The target is a MmyB-like transcription regulator ligand binding domain-containing protein from a Nocardia species, possibly just one domain of it: MMTEESLGDAMLLRPCFGMLLRRHLIELSGTVDREPPTVAELQAEITTDMRNGLELYRPKPTAYLDTRLNVLACNENFAQAFPGLTDGGNLLCWLLNDERSRQTMVEWEDGVRFAVQWWRGLLGQVGEWAWSAELVASYGEHSIFRESWNSGHVTFHRVQPALRLRDLGTGEERVIVPQVFRALRTPNSNNMLIFLGLPI

The starting binder is a nanobody of 118 residues: EVQLVESGGGLVQPGGSLRLSCAASGYTFSRFVMGWYRQAPGKGREFVAAINRFDFEVYADSVKGRFTISRDNSKNTVYLQMNSLRAEDTAVYYCAAFDTSRQGTSYWGQGTQVTVSS

Folding the sequences together gives this model.
């Protein structure tokens, strides 16, 4: 029988794929709900041409994300830069739960705090707050998340601070400046972002 | 199986207060994310507030400063204190419980009506 502790251990041994399960549709009397697109639905909108487009950015780490920061598709450089984070995974979950994030990010705490504050600002801009609220409360299991969320700092700028990343195989450090843009190609809404890591 | 029963709804004047309660059955209540949602006639369901086991509270912008969510794990109960009520707060209020460690399973109550009118 799996206990709550055993289930938690299973999550540590797997990518952060299942922790961001889409809320099941709830049929309450007369409630036809505004469901956000699922990861699978958004991934289905990514054409072969869009996937080939990711290769045009080589050797820059590049990915399509949704507004919850799920990785919808990524190039090989992204997967190498963020070990354990590939399509189907989630950036915040990777930062908070995957031990490789601490090994990879030289300034892990600063990176987490910035990502949380930036994400809070994004949610306010795109209006998907209602469907993300349970995820926010779940991430509140982590003290660094609670502190960052409650700090009162909301990042409004698109320019991200530089990230110092360690290659887990060689120990070599490199610096990238992430650029995150809205993708305007989705037919359902502006639910997709482009992550582009610029080397410096 | 988790069951949720809301109470405390009713008719109240603008500017008034109500306190909603949601009693949960189930031995894992303390680990759930508990939340309140509402649905006005002709509108979609709207998030109101949520609280986790560390009392980390999340509020919709429309209710911040007026509503307070809390929980009492010894009574398996979550509360929504609603102050400074406005006509636009009129809705059916639903209690919800989310167990993200078990395939994202969610549980919902039947709802309680809150009507704010003079």
């Amino acid at each position: 029988m799996m206990t709550e502790e055993s289930l938690g251990d299973a999550m540590l041994l797997r990518p952060c794929f299942g922790m961001l399960l889409r809320r099941h549709l709830i049929e309450l009397s007369g409630t036809v709900d505004r469901e956000p697109p699922t990861v699978a639905e958004l991934q289905a909108e990514i054409t072969t041409d869009m996937r080939n487009g990711l290769e045009l950015y080589r050797p820059k780490p590049t990915a399509y994300l949704d507004t919850r920061l799920n990785v919808l598709a990524c190039n090989e450089n992204f997967a190498q830069a963020f070990p354990g984070l590939t399509d189907g995974g989630n950036l915040l979950c990777w930062l908070l739960n995957d031990e490789r994030s601490r090994q990879t990010m030289v300034e892990w705490e600063d990176g987490v705090r910035f990502a949380v504050q930036w994400w809070r600002g994004l949610l306010g801009q795109v209006g998907e707050w209602a469907w993300s609220a349970e995820l926010v409360a779940s991430y509140g299991e982590h003290s660094i998340f609670r502190e960052s969320w409650n700090s009162g700092h909301v990042t409004f700028h698109r320019v991200q601070p530089a990230l110092r990343l360690r290659d887990l195989g060689t120990g070599e450090e490199r610096v990238i400046v992430p650029q995150v843009f809205r993708a305007l190609r989705t037919p359902n809404s502006n639910n997709m972002l482009i992550f582009l890591g610029l080397p410096i | 199986e988790v069951q949720l029963v809301e109470s405390g709804g009713g008719l109240v004047q603008p500017g008034g207060s109500l306190r909603l309660s949601c009693a949960a059955s189930g031995y894992t209540f303390s680990r759930f994310v508990m939340g309140w949602y509402r649905q006005a006639p002709g509108k979609g369901r709207e998030f109101v507030a949520a609280i986790n086991r560390f009392d980390f509270e999340v509020y919709a912008d429309s209710v911040k400063g007026r509503f307070t969510i809390s929980r009492d794990n010894s009574k398996n109960t979550v509360y929504l204190q609603m102050n400074s009520l406005r006509a636009e707060d009129t809705a059916v209020y639903y209690c919800a419980a989310f167990d993200t460690s078990r395939q994202g399973t969610s549980y919902w109550g039947q709802g309680t009506q809150v009507t704010v009118s003079s």

The site is mostly helical, centred on the target's stretch from W129 to W149, with L28 also taking part. Numbering runs sequentially along each chain, without an antibody scheme. Every structure and outcome here comes from a computer prediction, and none is measured. Each candidate mutates the binder and is compared with the incumbent, the best design so far.

What does R53K do, when the binder's R53 in CDR2 lies against the target's E141 and forms a salt bridge with it? It is predicted to weaken binding greatly, and the model cannot place the candidate with confidence. Lysine keeps the positive charge, so charge alone seems insufficient. Arginine's reach and its flat guanidinium group may be what suits this glutamate.

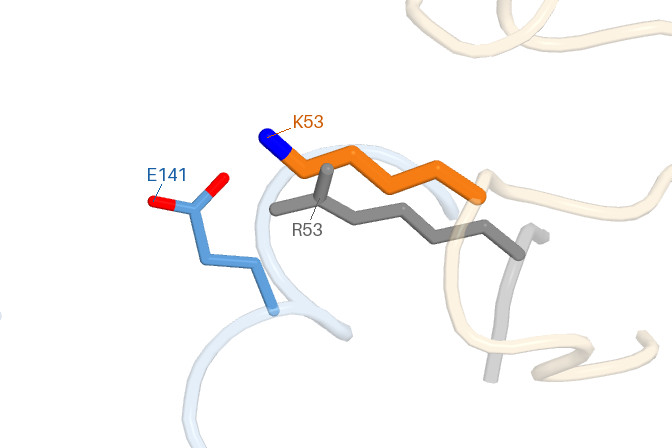
R53K beside the target's E141, with the old side chain in gray, the new one in orange and target residues in blue. These views use one predicted model apiece and draw its polar contacts as dashes; only those that persist from model to model count as bonds in the text.

Nearby in CDR2, F56 rests on the target's V136, A137, G140, F145, R146 and W149. How does F56V fare? Predicted binding is much weaker, and no reliable pose emerges. A short, branched valine probably cannot cover the broad, largely nonpolar patch that the ring spans.

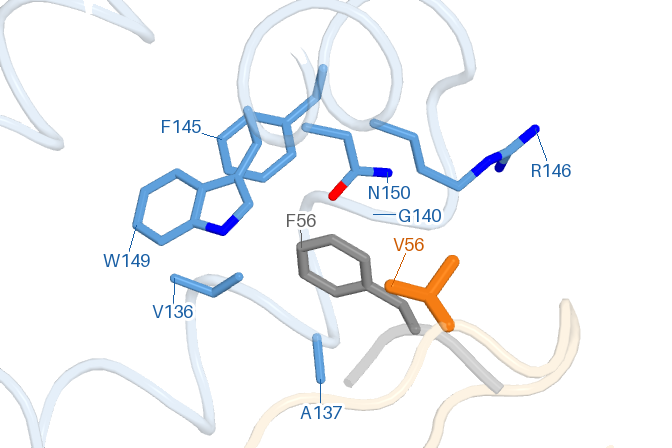
F56V with the target's V136, A137, G140, F145, R146, W149 and N150.

What about R102M, at a CDR3 position with no lasting contact to the target? Predicted binding is essentially unchanged, so the incumbent stays. The pose shifts, and M102 meets the target's P15. The binder's W108 also picks up target L25, while its V58 loses target V136, so the gains and the loss may simply cancel.

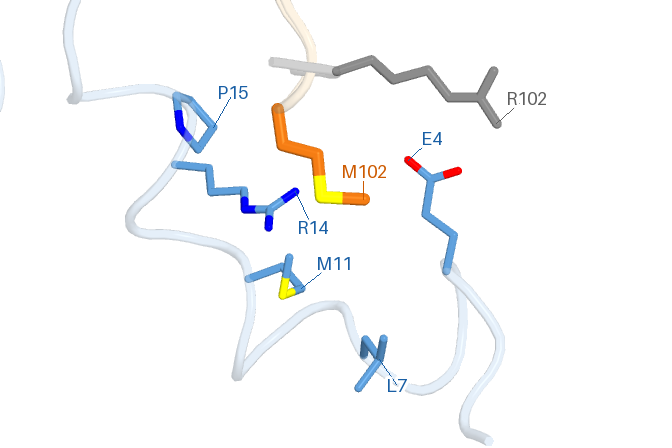
R102M with the target's E4, L7, M11, R14 and P15.

The binder's F54 in CDR2 leans on the target's E141 and R146. What follows from F54V? The mutation is predicted to improve binding, and this candidate becomes the incumbent. V54 only grazes target G140, E141 and R146. Elsewhere, the binder's V33 gains target S138, its V58 trades V136 for A137, and its F56 loses F145. A bulky ring beside these charged residues may hinder the seating of the loop, though the contacts give no clear explanation.

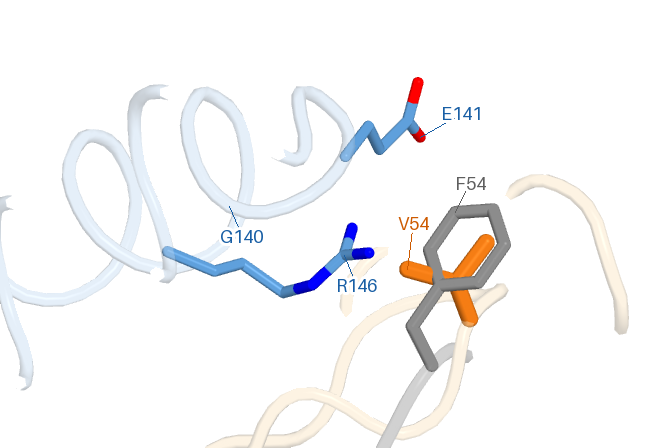
F54V with the target's G140, E141 and R146.

How does R53Q compare, putting a neutral amide where the binder's arginine pairs with target E141? This candidate is far less likely to bind, by the model, and its placement is uncertain. Glutamine can donate hydrogen bonds but cannot make a salt bridge. Taken with the lysine result, this suggests that both the charge and the shape of arginine matter.

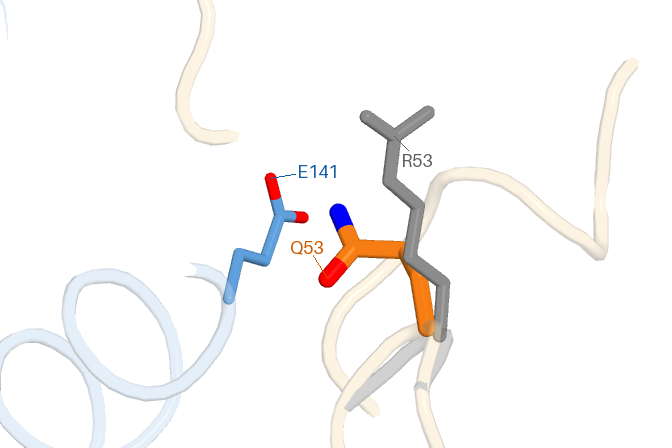
R53Q near the target's E141, with the variant laid onto the earlier design's pose.

In the incumbent, F56 covers the target's V136, A137, G140 and R146. What does F56M make of that patch? It is expected to be a much weaker binder, with no dependable pose. Methionine is hydrophobic and fairly long, but it is flexible and probably a poor substitute for a rigid, flat face.

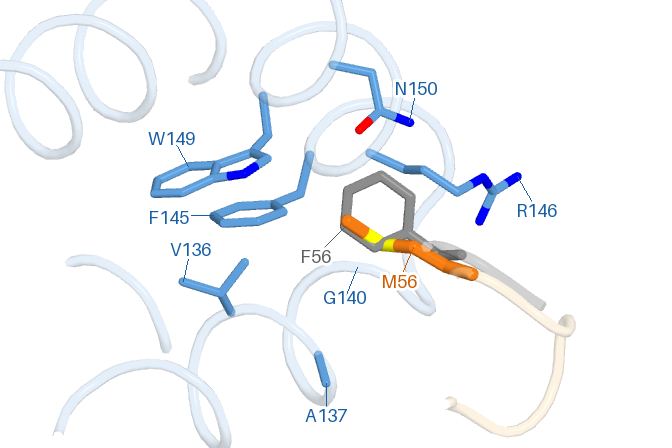
F56M with the target's V136, A137, G140, F145, R146, W149 and N150.

And F98N, at a CDR3 ring that sits against the target's E134? It is predicted to impair binding. The pose moves, and N98 hardly reaches E134. The binder's V54, F56 and V58 gain target R146, F145 and V136 respectively, while its V33 loses S138. Those gains apparently do not compensate, perhaps because the ring supports the binder against this part of the helix.

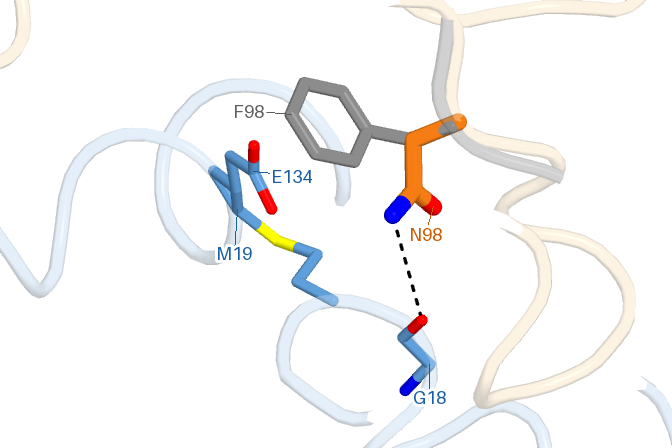
F98N with the target's G18, M19 and E134, with the old binder laid onto the new pose.

The binder's N52 in CDR2 hydrogen-bonds to the target backbone at A137 and G140. What happens with N52L? Predicted binding is far weaker, and the model finds no convincing arrangement. Leucine is close to asparagine in size but has no polar group, so the likely cost is the loss of those backbone hydrogen bonds.

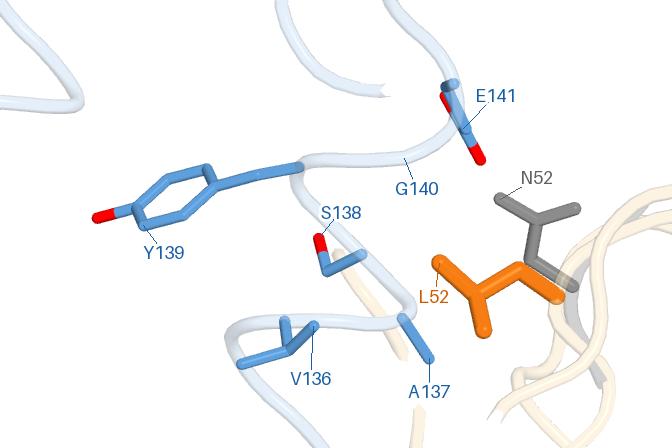
N52L near the target's V136 through E141, with the variant laid onto the earlier design's pose.

What does F56Q bring to the position that touches the target's V136, A137, G140 and R146? It is predicted to weaken binding sharply, leaving no trustworthy pose. A flexible polar amide offers neither the flat surface nor the hydrophobicity that this patch appears to favor.

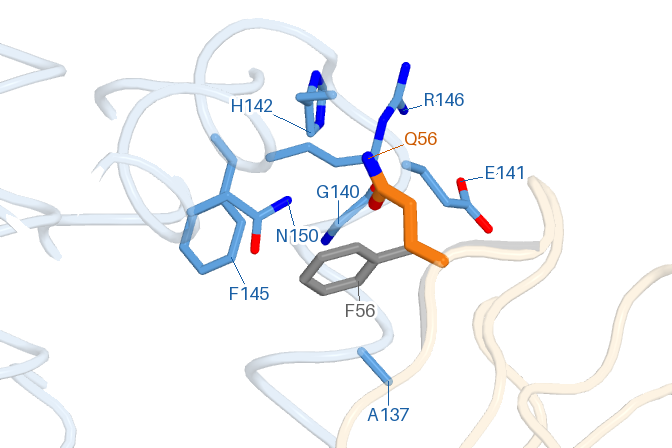
F56Q near the target's A137, G140, E141, F145 and R146, with the variant laid onto the earlier design's pose.

Over in CDR1, V33 touches the target's A137 and S138. What does the extra carbon of V33I do? The candidate is expected to be a stronger binder and takes over as incumbent, carrying V33I/F54V. I33 keeps the same partners, but the pose adjusts: the binder's N52 now rests against target E141, V54 against R146 and V58 against V136. The slightly larger side chain may fill the space over the helix better and settle CDR2 alongside it.

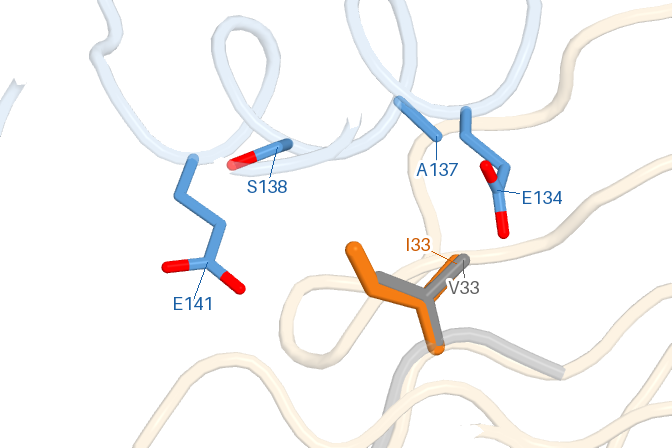
V33I with the target's E134, A137, S138 and E141, with the old binder laid onto the new pose.

In this pose, F56 contacts the target's V136, A137, G140, F145, R146 and W149. How does F56W fare? It is predicted to strengthen binding, so the incumbent becomes V33I/F54V/F56W. W56 keeps those partners except A137, and the pose shifts. The binder's R53 gains a backbone hydrogen bond with target E141, its V54 moves from R146 to E141, and its V58 loses A137. The broader indole plausibly covers the patch more fully, and the repositioned loop may help too.

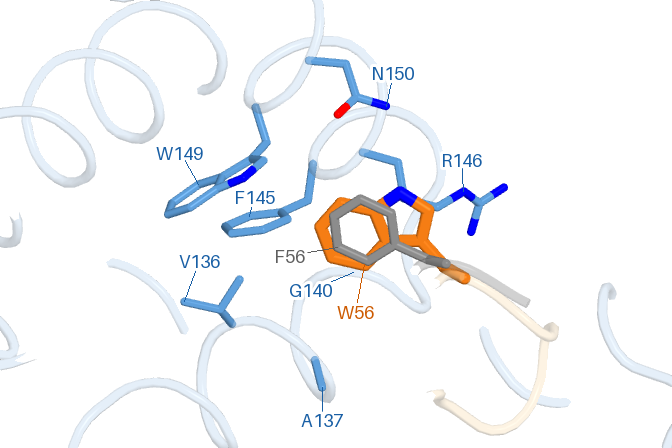
F56W with the target's V136, A137, G140, F145, R146, W149 and N150.

The binder's T100 in CDR3 only brushes the target's R14. What comes of T100K? The model finds it about as likely to bind as the incumbent, which is retained. Yet K100 makes a hydrogen bond to target S138 and a salt bridge with E141. Desolvating and ordering a lysine may cost as much as these bonds return, especially with E141 already paired to the binder's R53.

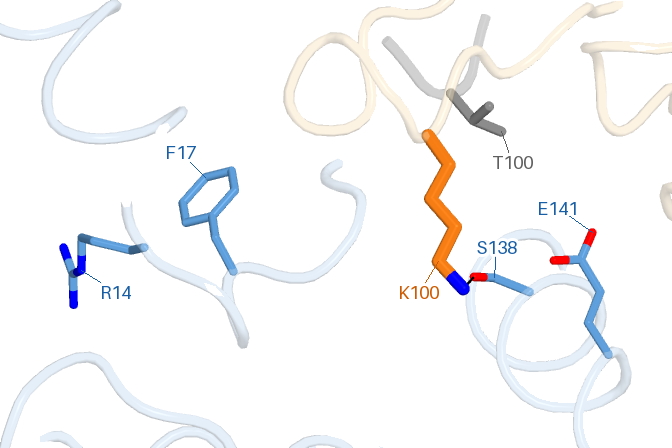
T100K with the target's R14, F17, S138 and E141.

N52 now lies against the target's A137 and E141, while still bonding to the backbone at A137 and G140. What is the effect of N52E? The candidate is much less likely to bind, by the model, which settles on no credible pose. Glutamate's side chain cannot donate hydrogen bonds to backbone carbonyls, and it would probably bring a negative charge close to the target's E141.

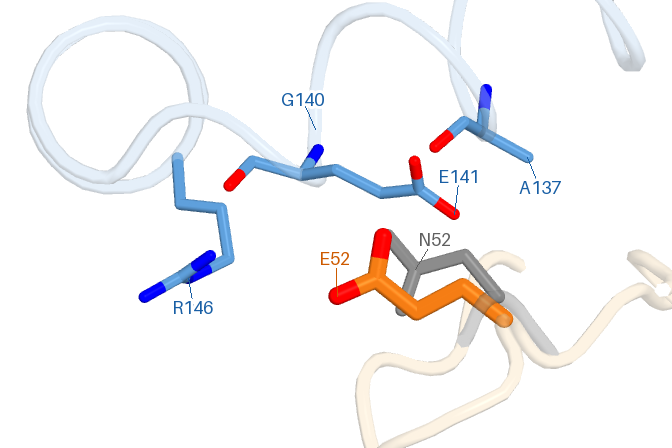
N52E near the target's A137, G140, E141 and R146, with the variant laid onto the earlier design's pose.

What about N52S, a smaller polar group in place of the amide that bonds to the target's A137 and G140? It is predicted to impair binding severely. In a shifted pose, S52 scarcely touches target A137. The binder's W56 gains A137, but its R53 loses both its packing and its backbone hydrogen bond with E141. Serine is probably too short, so asparagine seems to supply the reach and the hydrogen bonding that together hold this loop in place.

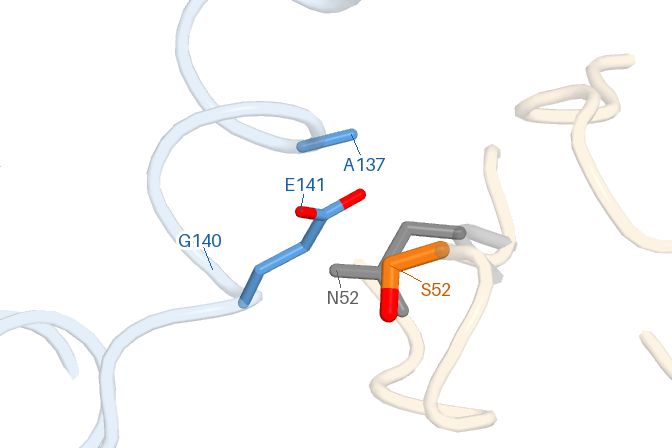
N52S with the target's A137, G140 and E141.

The binder's W56 spans the target's V136, G140, F145, R146 and W149. Where does W56Y leave the design? Predicted binding is far weaker, and the candidate cannot be positioned reliably. Since phenylalanine and tryptophan both give a defined interface, an aromatic ring is apparently not enough. Tyrosine's hydroxyl may clash or be buried without a partner, though there is no pose to confirm this.

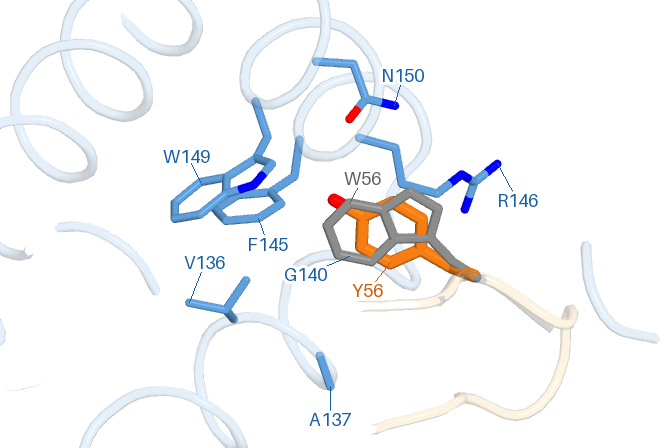
W56Y near the target's V136, A137, G140, F145, R146, W149 and N150, with the variant laid onto the earlier design's pose.

What does Q103G change, at a CDR3 residue that makes no consistent contact with the target? Predicted binding stays about level, and the incumbent stands. G103 makes no consistent contact either, so this side chain seems to contribute little to the interface.

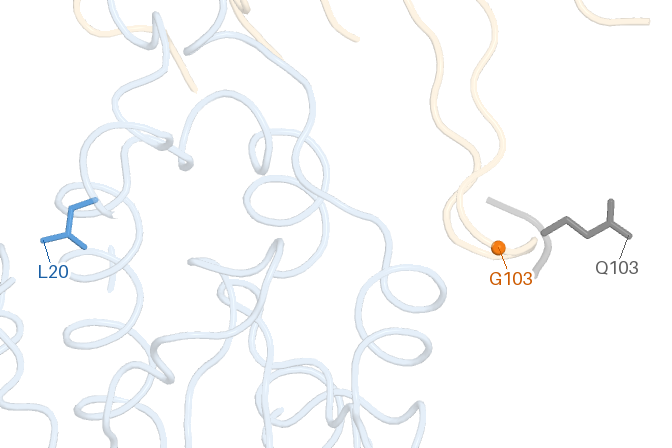
Q103G with the target's L20.

Y107, also in CDR3, has no stable partner on the target. How does Y107L compare? It is expected to bind about as well as the incumbent and is not kept. L107 remains out of steady contact, although the pose shifts and the binder's W56 gains target A137. That adjustment is apparently too minor to matter.

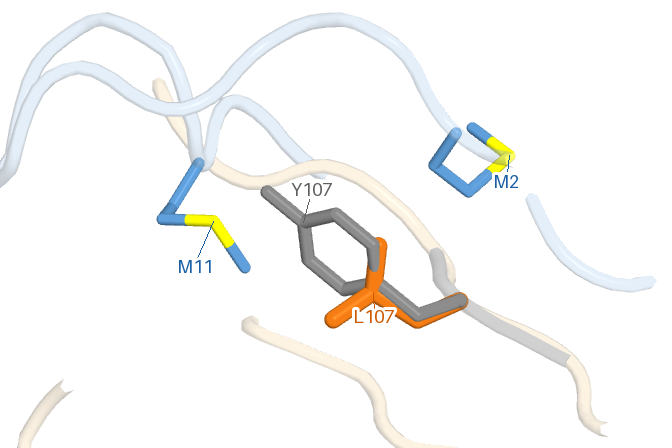
Y107L with the target's M2 and M11, with the old binder laid onto the new pose.

The best design overall is V33I/F54V/F56W. It is predicted to bind much more strongly than the starting nanobody, though the modelled interface is only moderately confident.

Its sequence is: EVQLVESGGGLVQPGGSLRLSCAASGYTFSRFIMGWYRQAPGKGREFVAAINRVDWEVYADSVKGRFTISRDNSKNTVYLQMNSLRAEDTAVYYCAAFDTSRQGTSYWGQGTQVTVSS

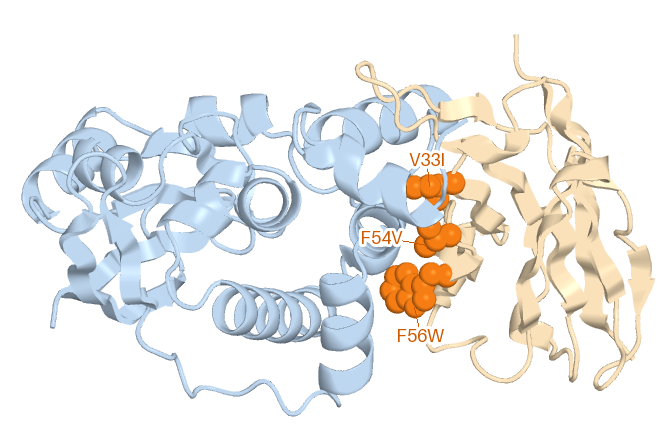
The whole final complex, with the target in pale blue, the binder in pale orange and the side chains that differ from the start as orange spheres.

What, then, does this target want from a binder? The predictions favor an interface carried by CDR2. They call for asparagine at 52 to bond to the target backbone at A137 and G140, arginine at 53 to pair with target E141, and tryptophan, ahead of phenylalanine, at 56 to cover the patch from target V136 to W149. Valine is preferred to phenylalanine at 54. Outside that loop, they favor isoleucine over valine at 33, against target A137 and S138, and phenylalanine over asparagine at 98, against target E134. The binder's F47 and V58 around target W129, and its W108 on target L25 and L28, add hydrophobic contacts whose importance is untested, as is the like-charge approach of its K64 to target R120.

The predictions argue against leucine, glutamate or serine at 52, lysine or glutamine at 53, and valine, methionine, glutamine or tyrosine at 56. The mutations tried at CDR3 positions 100, 102, 103 and 107 make little difference, even when one adds a salt bridge. What the model favors here is a close fit to the target helix around A137 and E141.